# Antibody substitutions against an IrrE N-terminal-like domain protein

The target is an IrrE N-terminal-like domain-containing protein from Actinomycetes.

Target sequence: MLTLKNKGGETVGITLNQLYQIAENAELNIIETPLNDDEMGYYDDSTHTILLDNTLNDRQKKCTLAHELVHAKHHDSNHDKRTEARTIRETANWLIDPLEYATIEQLYEGNGTLMALELDITMQVLDDYQHILASRF

Starting antibody Fv, numbered sequentially along each chain: VH: EVQLQQSGPELVKPGASVKISCKASGYIITSSNINWVKQSPEKSLEWIGEMIPRDGSTTYNQNFKAKATLTVDQSSSTAYMQLKSLTSEDSAVYYCARKKIRTIGGKQIVENVWGTGTTVTVSS VL: DIQMTQSPASLSASVGATVTITCRTSENKHIVVAWYQQRQGKSPQLLVYANSNLVDGVPSRFSGSGSGTQYSLKINSLQSEDVARYYCQHEFRGPKTFGGGTQLEIK

In silico complex, binder last:
């Protein structure tokens, strides 16, 4: 298995705990609470606060928190289509290492479910990344 | 131990200004937001505003935007609220408060600290 | 601005009873509710944050719940030390509005 953690202590990929640490270092507030409807996360720039739905599993939480951290990095005050599209692309590129992706795609013969599990991401983020790759050609 | 020590009681005349201090100890004041709250003699609580010390941002309750100014002095670890053009309706107890949620080893820890309170009395 | 309508304004109950304090919000999206206890002459103390998370050290007889526009603080097995004033607060983006408060007394 290609992981970001080696026996020598080297880490290549981003973990959920590392994302929490990034938020702490940026002095962002994270509130985990029920969100309505299909919403998994929300960033409010005026208060430097991220909401996460508290029913998310760790994989969903990782991908959602990364998405909201991209909004925070850009100080987004709105969530229009252009802002979301940039955020989606940046999140997928942040969470997926191109070399690891290529290896995992070959290993699992393009099986998306197995690939998402091995890459430790949601199917949505995997789909976003694949869309990015397709658009380069 | 995290503490917020506020300045002592103020007796002031109408039209004057007062500046309330809120000294933080036991943590770095820029590591979390400082909120200010008014408690009337009838015991109602009103949120005045929030200071985000790292980037200097402030958010005010619209009702207090012309009344209050929030500042911070990082070198002294002290937050301030200035109230201007005081009237008898400004007579109240004023609090500073901090809430920080930290995630350490996958466990969330909440730090909620209120200041000791500063009584402002506006006499006619 | 979000409004927080807290009820009842006052409440009297016997030791051992179960009581419920309610906050109704004027909005239903991105609502985050905290609950505070303020004993006579003291600063408010946080009991519950983010709707349902109990602060460490708060007795388990306290609980918070709710969704949409209705949120509640429940106290099981009421004790004499619970005499206090209780407030809800919306604690996400401003204004971080408080409810009007509930004075709890023992019969």

All structures here are computed, and every change in binding is a prediction rather than a measurement.

## Heavy-chain N33H + T103I

Heavy-chain N33H + T103I improves predicted binding over the starting design. In CDR-H1, Asn33 only grazes target Asn29 and Thr47, whereas histidine hydrogen-bonds to the backbone of target Glu27 and packs against target His48. In CDR-H3, Ile103 keeps the threonine's contact with target Tyr20 and also reaches target Glu32. Heavy-chain Ile52 and Arg54 gain contacts around target Glu27 as well.

Both larger side chains plausibly fill unused space, though their contributions cannot be separated. This variant becomes the baseline.

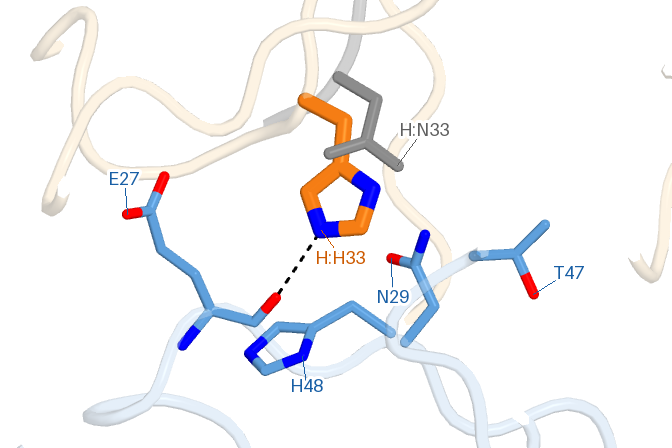
Heavy-chain N33H beside target Glu27, Asn29, Thr47 and His48, with the old side chain in gray, the new one in orange and target residues in blue. In every panel, a dashed line is a polar contact in that particular model; the discussion ignores those that don't recur across predictions.

## Light-chain H30I + V32R

Predicted affinity falls with light-chain H30I + V32R, both in CDR-L1. His30 hydrogen-bonds to target Glu39 and lies against target Glu39, Tyr42 and Leu51; isoleucine keeps only the Tyr42 contact. Arg32 gives up the valine's packing on target Ile31, still touches target Leu51, and hydrogen-bonds to target Thr33 and the backbone of Pro34.

The new polar contacts may not repay the loss of a ring and the placing of a charge beside hydrophobic residues. The baseline stays.

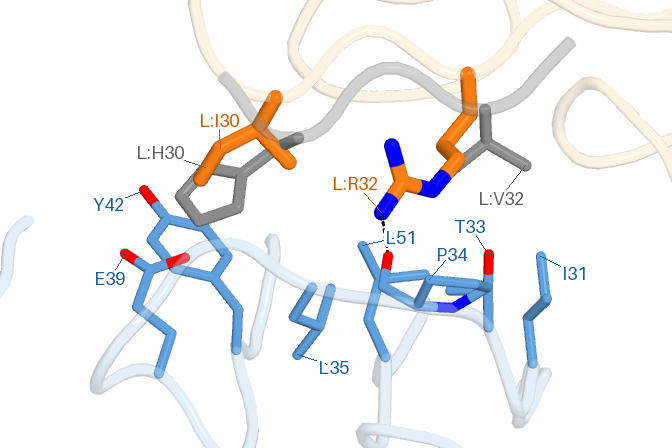
Light-chain H30I + V32R with target Ile31, Thr33, Pro34, Glu39, Tyr42 and Leu51.

## Light-chain R93K

Light-chain R93K leaves predicted binding essentially unchanged. In CDR-L3, Arg93 packs against target Asp44 while its backbone hydrogen-bonds to target Thr47. Lysine loses that bond, keeps the packing and adds target Tyr42. Arginine forms no salt bridge here, so another long side chain can apparently stand in for it. The substitution is not kept.

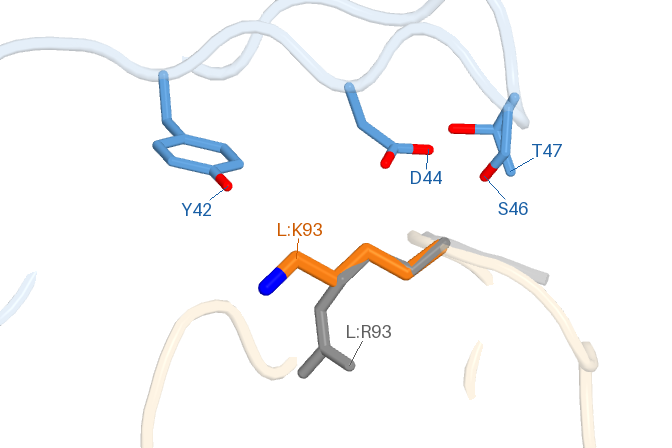
Light-chain R93K near target Tyr42, Asp44, Ser46 and Thr47.

## Heavy-chain S32N + light-chain F92R

With heavy-chain S32N + light-chain F92R, predicted binding is sharply reduced. Ser32 in CDR-H1 merely brushes target Glu27, but Phe92 in CDR-L3 rests on a patch formed by target Tyr42, Asp44, Thr49 and Leu51.

The variant cannot be placed reliably on the target, so its contacts are unknown. Replacing a well-packed aromatic ring with a charged side chain is the likelier cause, although S32N may contribute. Both are discarded.

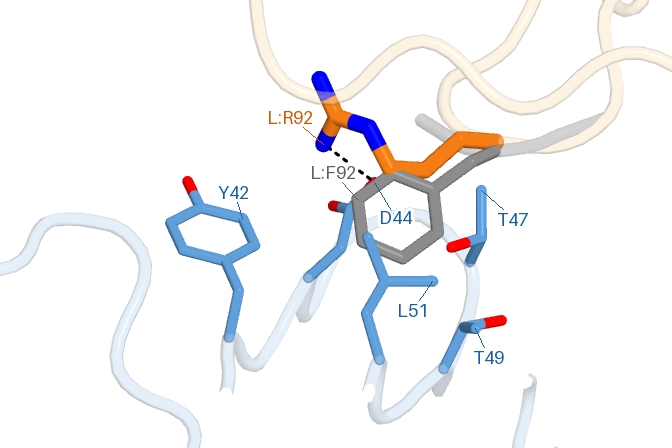
Light-chain F92R with target Tyr42, Asp44, Thr47, Thr49 and Leu51.

## Light-chain H30Y

Predicted affinity holds about level with light-chain H30Y. Tyrosine covers target Glu39, Tyr42 and Leu51 as histidine does, but lacks the hydrogen bond to Glu39. Heavy-chain Ile52 and Arg54 also lose some contact with target Glu27.

This suggests that a flat ring matters more here than the hydrogen bond, which would also fit the earlier variant containing isoleucine. The baseline retains His30.

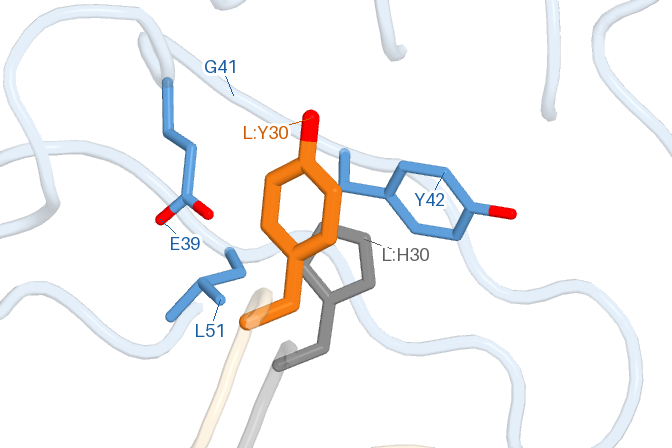
Light-chain H30Y next to target Glu39, Gly41, Tyr42 and Leu51.

## Heavy-chain I29Q + light-chain R93L

Heavy-chain I29Q + light-chain R93L makes no clear difference to predicted binding. Ile29 in CDR-H1 hardly reaches target Glu27, and glutamine finds no lasting partner. Leu93 still packs on target Asp44, and its backbone hydrogen bond shifts to that residue from target Thr47. Elsewhere, CDR-H3 gains contacts with target Asn29 and Ile30, while heavy-chain Arg54 loses a backbone bond.

Light-chain position 93 seems not to need a positive charge, despite the neighboring aspartate. Neither substitution is carried forward.

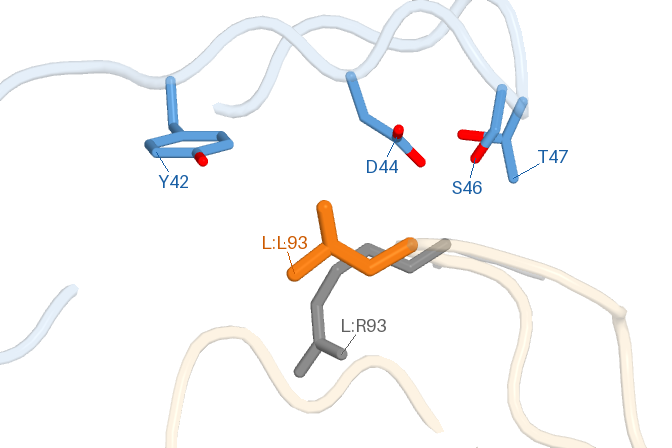
Light-chain R93L with target Tyr42, Asp44, Ser46 and Thr47.

## Heavy-chain T30R + I103V

For heavy-chain T30R + I103V, predicted binding is about the same as the baseline's. Arg30 in CDR-H1, like threonine, only skims target Glu27 and forms no salt bridge. The shorter Val103 stays on target Tyr20 but no longer reaches target Glu32, while heavy-chain Ile101 gains a backbone bond to target Ile30.

The Glu32 contact may therefore be minor, or its loss may be offset. The baseline is retained.

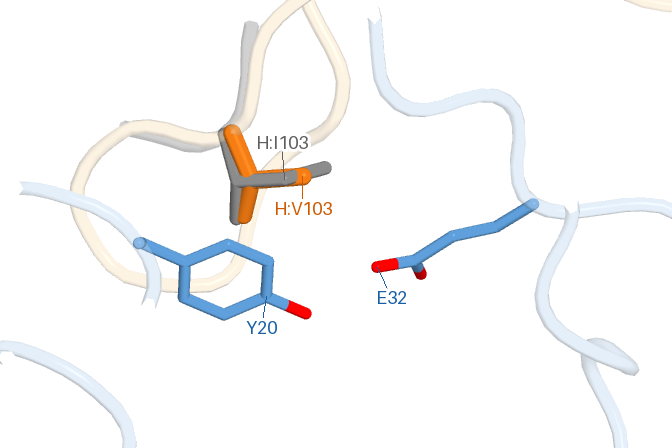
Heavy-chain I103V beside target Tyr20 and Glu32.

## Heavy-chain R54K + light-chain K29P

Predicted affinity falls steeply with heavy-chain R54K + light-chain K29P. In CDR-H2, lysine preserves the arginine's packing on target Glu27 and its bond to the backbone of target Asn25, but loses the salt bridge and backbone hydrogen bond to Glu27. In CDR-L1, Lys29 barely meets target Asp37, and proline makes no lasting contact.

Light-chain Ile31 and Ala50 now touch target Thr33, while light-chain Phe92 leaves target Thr49 and Leu51. Proline may reshape its loop and shift the light chain, and lysine may lack the forked geometry with which arginine holds a carboxylate. Either could explain the drop, and both are dropped from the design.

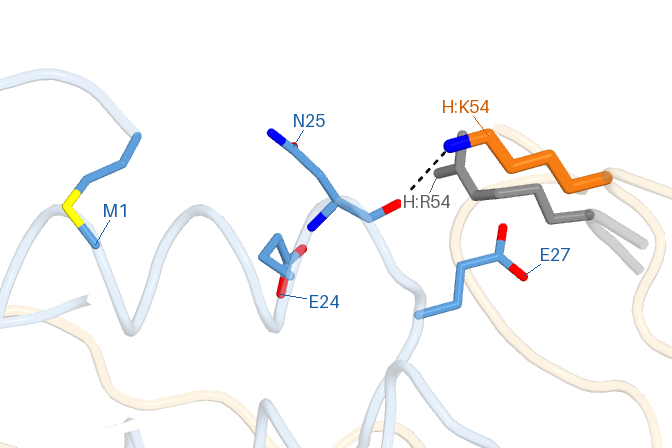
Heavy-chain R54K with target Met1, Glu24, Asn25 and Glu27.

## Light-chain N28D + A50R

Light-chain N28D + A50R greatly reduces predicted binding. In the baseline, the backbone of Asn28 in CDR-L1 hydrogen-bonds to target Asn36, and Ala50 in CDR-L2 sits at the edge of target Ile31 and Thr33.

No dependable binding arrangement emerges for the variant. Aspartate might be repelled by the target's acidic loop around Asp37, or arginine might be too bulky for the alanine's space. The baseline stands.

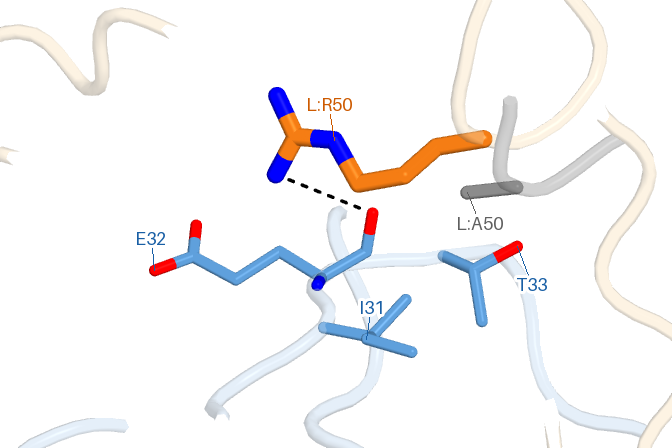
Light-chain A50R near target Ile31, Glu32 and Thr33.

## Light-chain K96L

Predicted affinity rises with light-chain K96L. Lys96 in CDR-L3 packs against target Thr47, which leucine touches only lightly, and heavy-chain Ile101 gains a backbone hydrogen bond to target Asn29.

The local contacts do not explain the gain. One possibility is that leucine avoids the cost of partly burying an unpaired charge. This variant is the new baseline.

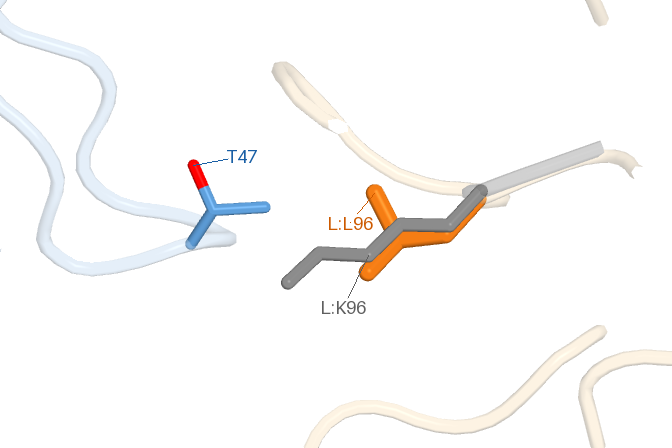
Light-chain K96L beside target Thr47.

## Heavy-chain I28D + light-chain G94A

The pair heavy-chain I28D + light-chain G94A improves predicted binding. Neither isoleucine nor aspartate at this CDR-H1 position makes lasting contact with the target. In CDR-L3, Ala94 keeps the glycine's backbone hydrogen bond to target Ser46. Light-chain Arg93 adds a backbone bond to target Asp44, and heavy-chain Ile103 now packs on target Ile30.

Alanine restricts the backbone more than glycine and may steady the loop, but the contacts do not reveal which substitution helps. Both join the baseline.

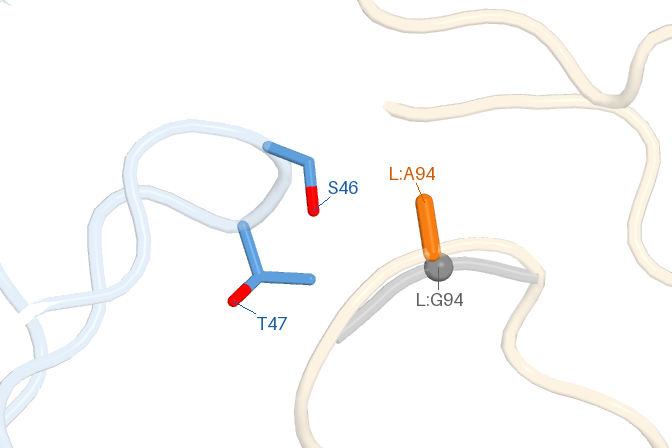
Light-chain G94A with target Ser46 and Thr47.

## Heavy-chain D55W + R102S + light-chain N51T

Predicted binding is improved by heavy-chain D55W + R102S + light-chain N51T. Asp55 in CDR-H2 has no stable partner, whereas tryptophan packs among target Ala26, Leu28, His48, Ala72 and His75 and hydrogen-bonds to the backbone of Ala26. Ser102 in CDR-H3 gives up the arginine's salt bridge to target Glu24, and Thr51 in CDR-L2 loses the asparagine's hydrogen bond to target Thr33.

Heavy-chain His33 and Gln108 gain bonds to the target backbone, while heavy-chain Ile52 and Arg54 lose some contacts around target Glu27. Burial of the large indole ring is the most plausible source of the gain, though it is not tested alone. All three substitutions enter the baseline.

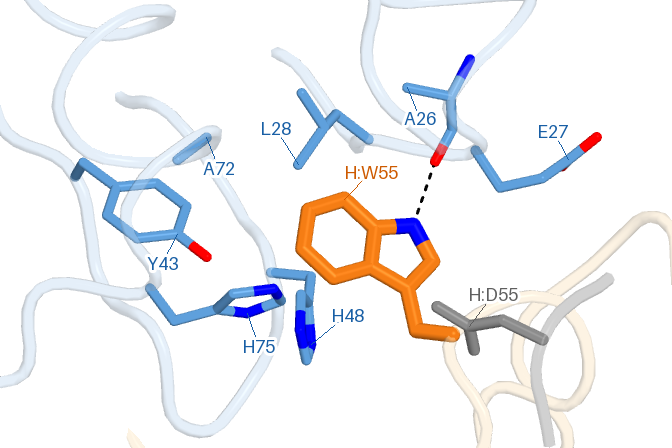
Heavy-chain D55W among target Ala26, Glu27, Leu28, Tyr43, His48, Ala72 and His75.

## Heavy-chain K99T + I104K + Q108E

Heavy-chain K99T + I104K + Q108E, all in CDR-H3, brings a large fall in predicted affinity. Position 99 only grazes target Asn29 as either residue, and Lys104 loses the isoleucine's faint contact with target Glu24. Gln108 hydrogen-bonds to the backbone of target Ile30 and Glu32, but glutamate makes no stable contact.

A carboxylate cannot donate hydrogen bonds as an amide does, and target Glu32 may repel it. That is a reasonable explanation, although the other substitutions could also disturb the loop. None is kept.

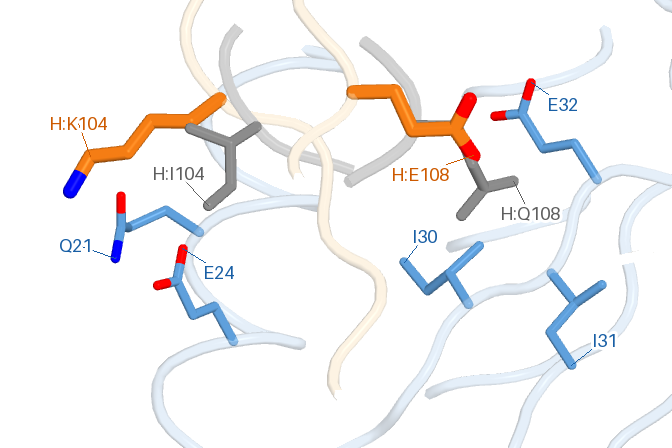
Heavy-chain Q108E and I104K with target Gln21, Glu24, Ile30, Ile31 and Glu32.

## Heavy-chain S57D

With heavy-chain S57D, predicted binding is practically unchanged. This CDR-H2 position trades a glancing contact with target His48 for one with target His75. Heavy-chain Arg54 and Thr59 gain contacts, while heavy-chain His33 loses a hydrogen bond and Trp55 slips off target Leu28 and Ala72. These shifts appear to cancel, and Ser57 stays in the baseline.

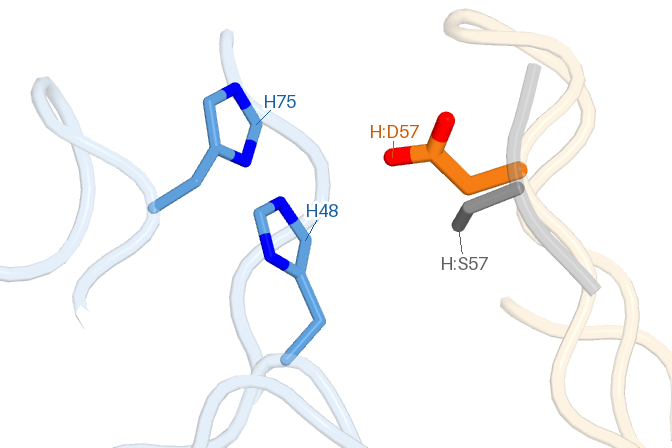
Heavy-chain S57D near target His48 and His75.

## Heavy-chain T59N + light-chain T51E

Predicted binding is reduced by heavy-chain T59N + light-chain T51E. Asn59 in CDR-H2 keeps the threonine's bond to the backbone of target Ser46 and adds packing there. Light-chain Glu51 hydrogen-bonds to target Thr33, which threonine scarcely touches.

Elsewhere, despite some new contacts around target Asn25 and Glu27, heavy-chain Arg54 loses its salt bridge, and heavy-chain His33 and Gln108 each lose a bond to the target backbone. These losses, perhaps with the added negative charge near an acidic surface, may outweigh the local gains. The baseline is kept.

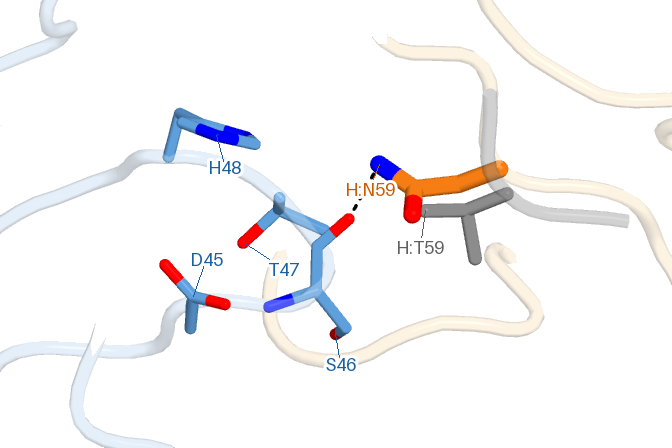
Heavy-chain T59N beside target Asp45, Ser46, Thr47 and His48.

## Heavy-chain W55M + I101Q + light-chain F92Q

Predicted affinity falls for heavy-chain W55M + I101Q + light-chain F92Q. Met55 only brushes target Ala26 and Glu27, vacating the tryptophan's site. Gln101 in CDR-H3 retains the backbone bonds to target Asn29 and Ile30 and the packing on target Ile31, but no longer packs on Asn29. Light-chain Gln92 keeps most of the phenylalanine's contacts but loses target Tyr42.

Backbone bonds can survive a change of side chain, but flexible replacements probably cover less surface than the rings do. The loss cannot be assigned to one substitution, and none is adopted.

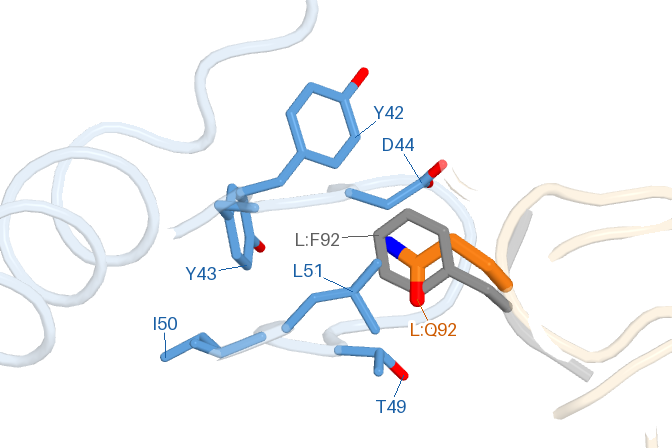
Light-chain F92Q with target Tyr42, Tyr43, Asp44, Thr49, Ile50 and Leu51.

## Light-chain I31E + E91R + L96P

Light-chain I31E + E91R + L96P reduces predicted binding severely. In the baseline, Ile31 in CDR-L1 has no lasting target contact, Glu91 in CDR-L3 just reaches target Ile31, and Leu96 packs on target Thr47.

The modelled complex is too uncertain to read new contacts from. The altered charges or the proline may distort the loops that present light-chain His30 and Phe92. The baseline remains in place.

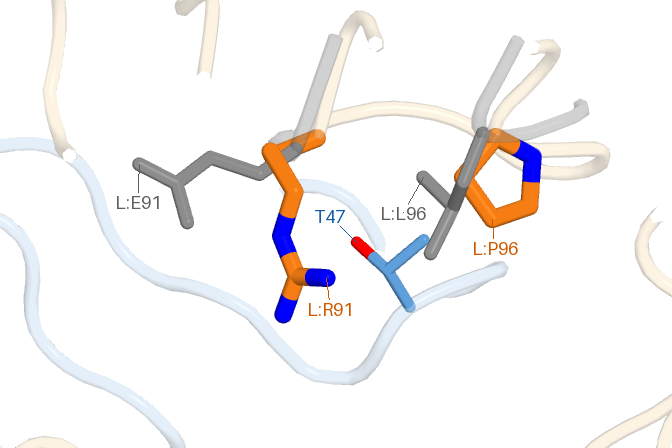
Light-chain L96P and E91R with target Thr47.

## The resulting design

The best design carries heavy-chain I28D + N33H + D55W + R102S + T103I and light-chain N51T + G94A + K96L. Its predicted binding is greatly improved over the start, and its interface is modelled with confidence.

Final sequence: VH: EVQLQQSGPELVKPGASVKISCKASGYDITSSHINWVKQSPEKSLEWIGEMIPRWGSTTYNQNFKAKATLTVDQSSSTAYMQLKSLTSEDSAVYYCARKKISIIGGKQIVENVWGTGTTVTVSS VL: DIQMTQSPASLSASVGATVTITCRTSENKHIVVAWYQQRQGKSPQLLVYATSNLVDGVPSRFSGSGSGTQYSLKINSLQSEDVARYYCQHEFRAPLTFGGGTQLEIK

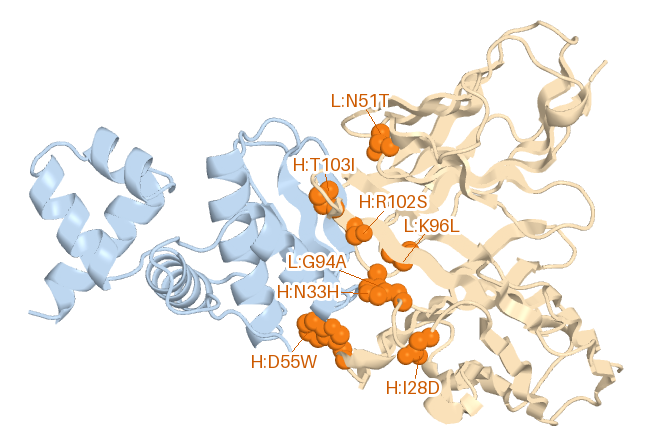
The whole final complex, with the target in pale blue, the binder in pale orange and side chains that differ from the start as orange spheres.

## What this target wants from a binder

The predictions favor rings at several sites: heavy-chain Trp55 between target Leu28, His48 and Ala72, heavy-chain His33 against target His48, and light-chain Phe92 and His30 over target Tyr42 and Leu51. Tyrosine serves about as well at light-chain position 30. Aliphatic side chains suit heavy-chain positions 101 and 103 and light-chain position 32, along target Tyr20, Ile30 and Ile31, and leucine is preferred to lysine at light-chain position 96.

Among polar contacts, the favored design pairs heavy-chain Arg54 with target Glu27 and heavy-chain Lys100 with target Glu24. Heavy-chain Gln108 offers a neutral amide to the target backbone, while the backbones of heavy-chain Ile101 and light-chain Ala94 hold target Ile30 and Ser46. Light-chain position 93 tolerates arginine, lysine or leucine.

The predictions argue against replacing the packed rings with flexible side chains, putting proline at light-chain position 29 or 96, placing arginine at light-chain position 32, 50 or 92, and adding carboxylates near the target's acidic stretch from Glu32 to Glu39. Each of these warnings comes from combined substitutions, so the individual causes remain inferences.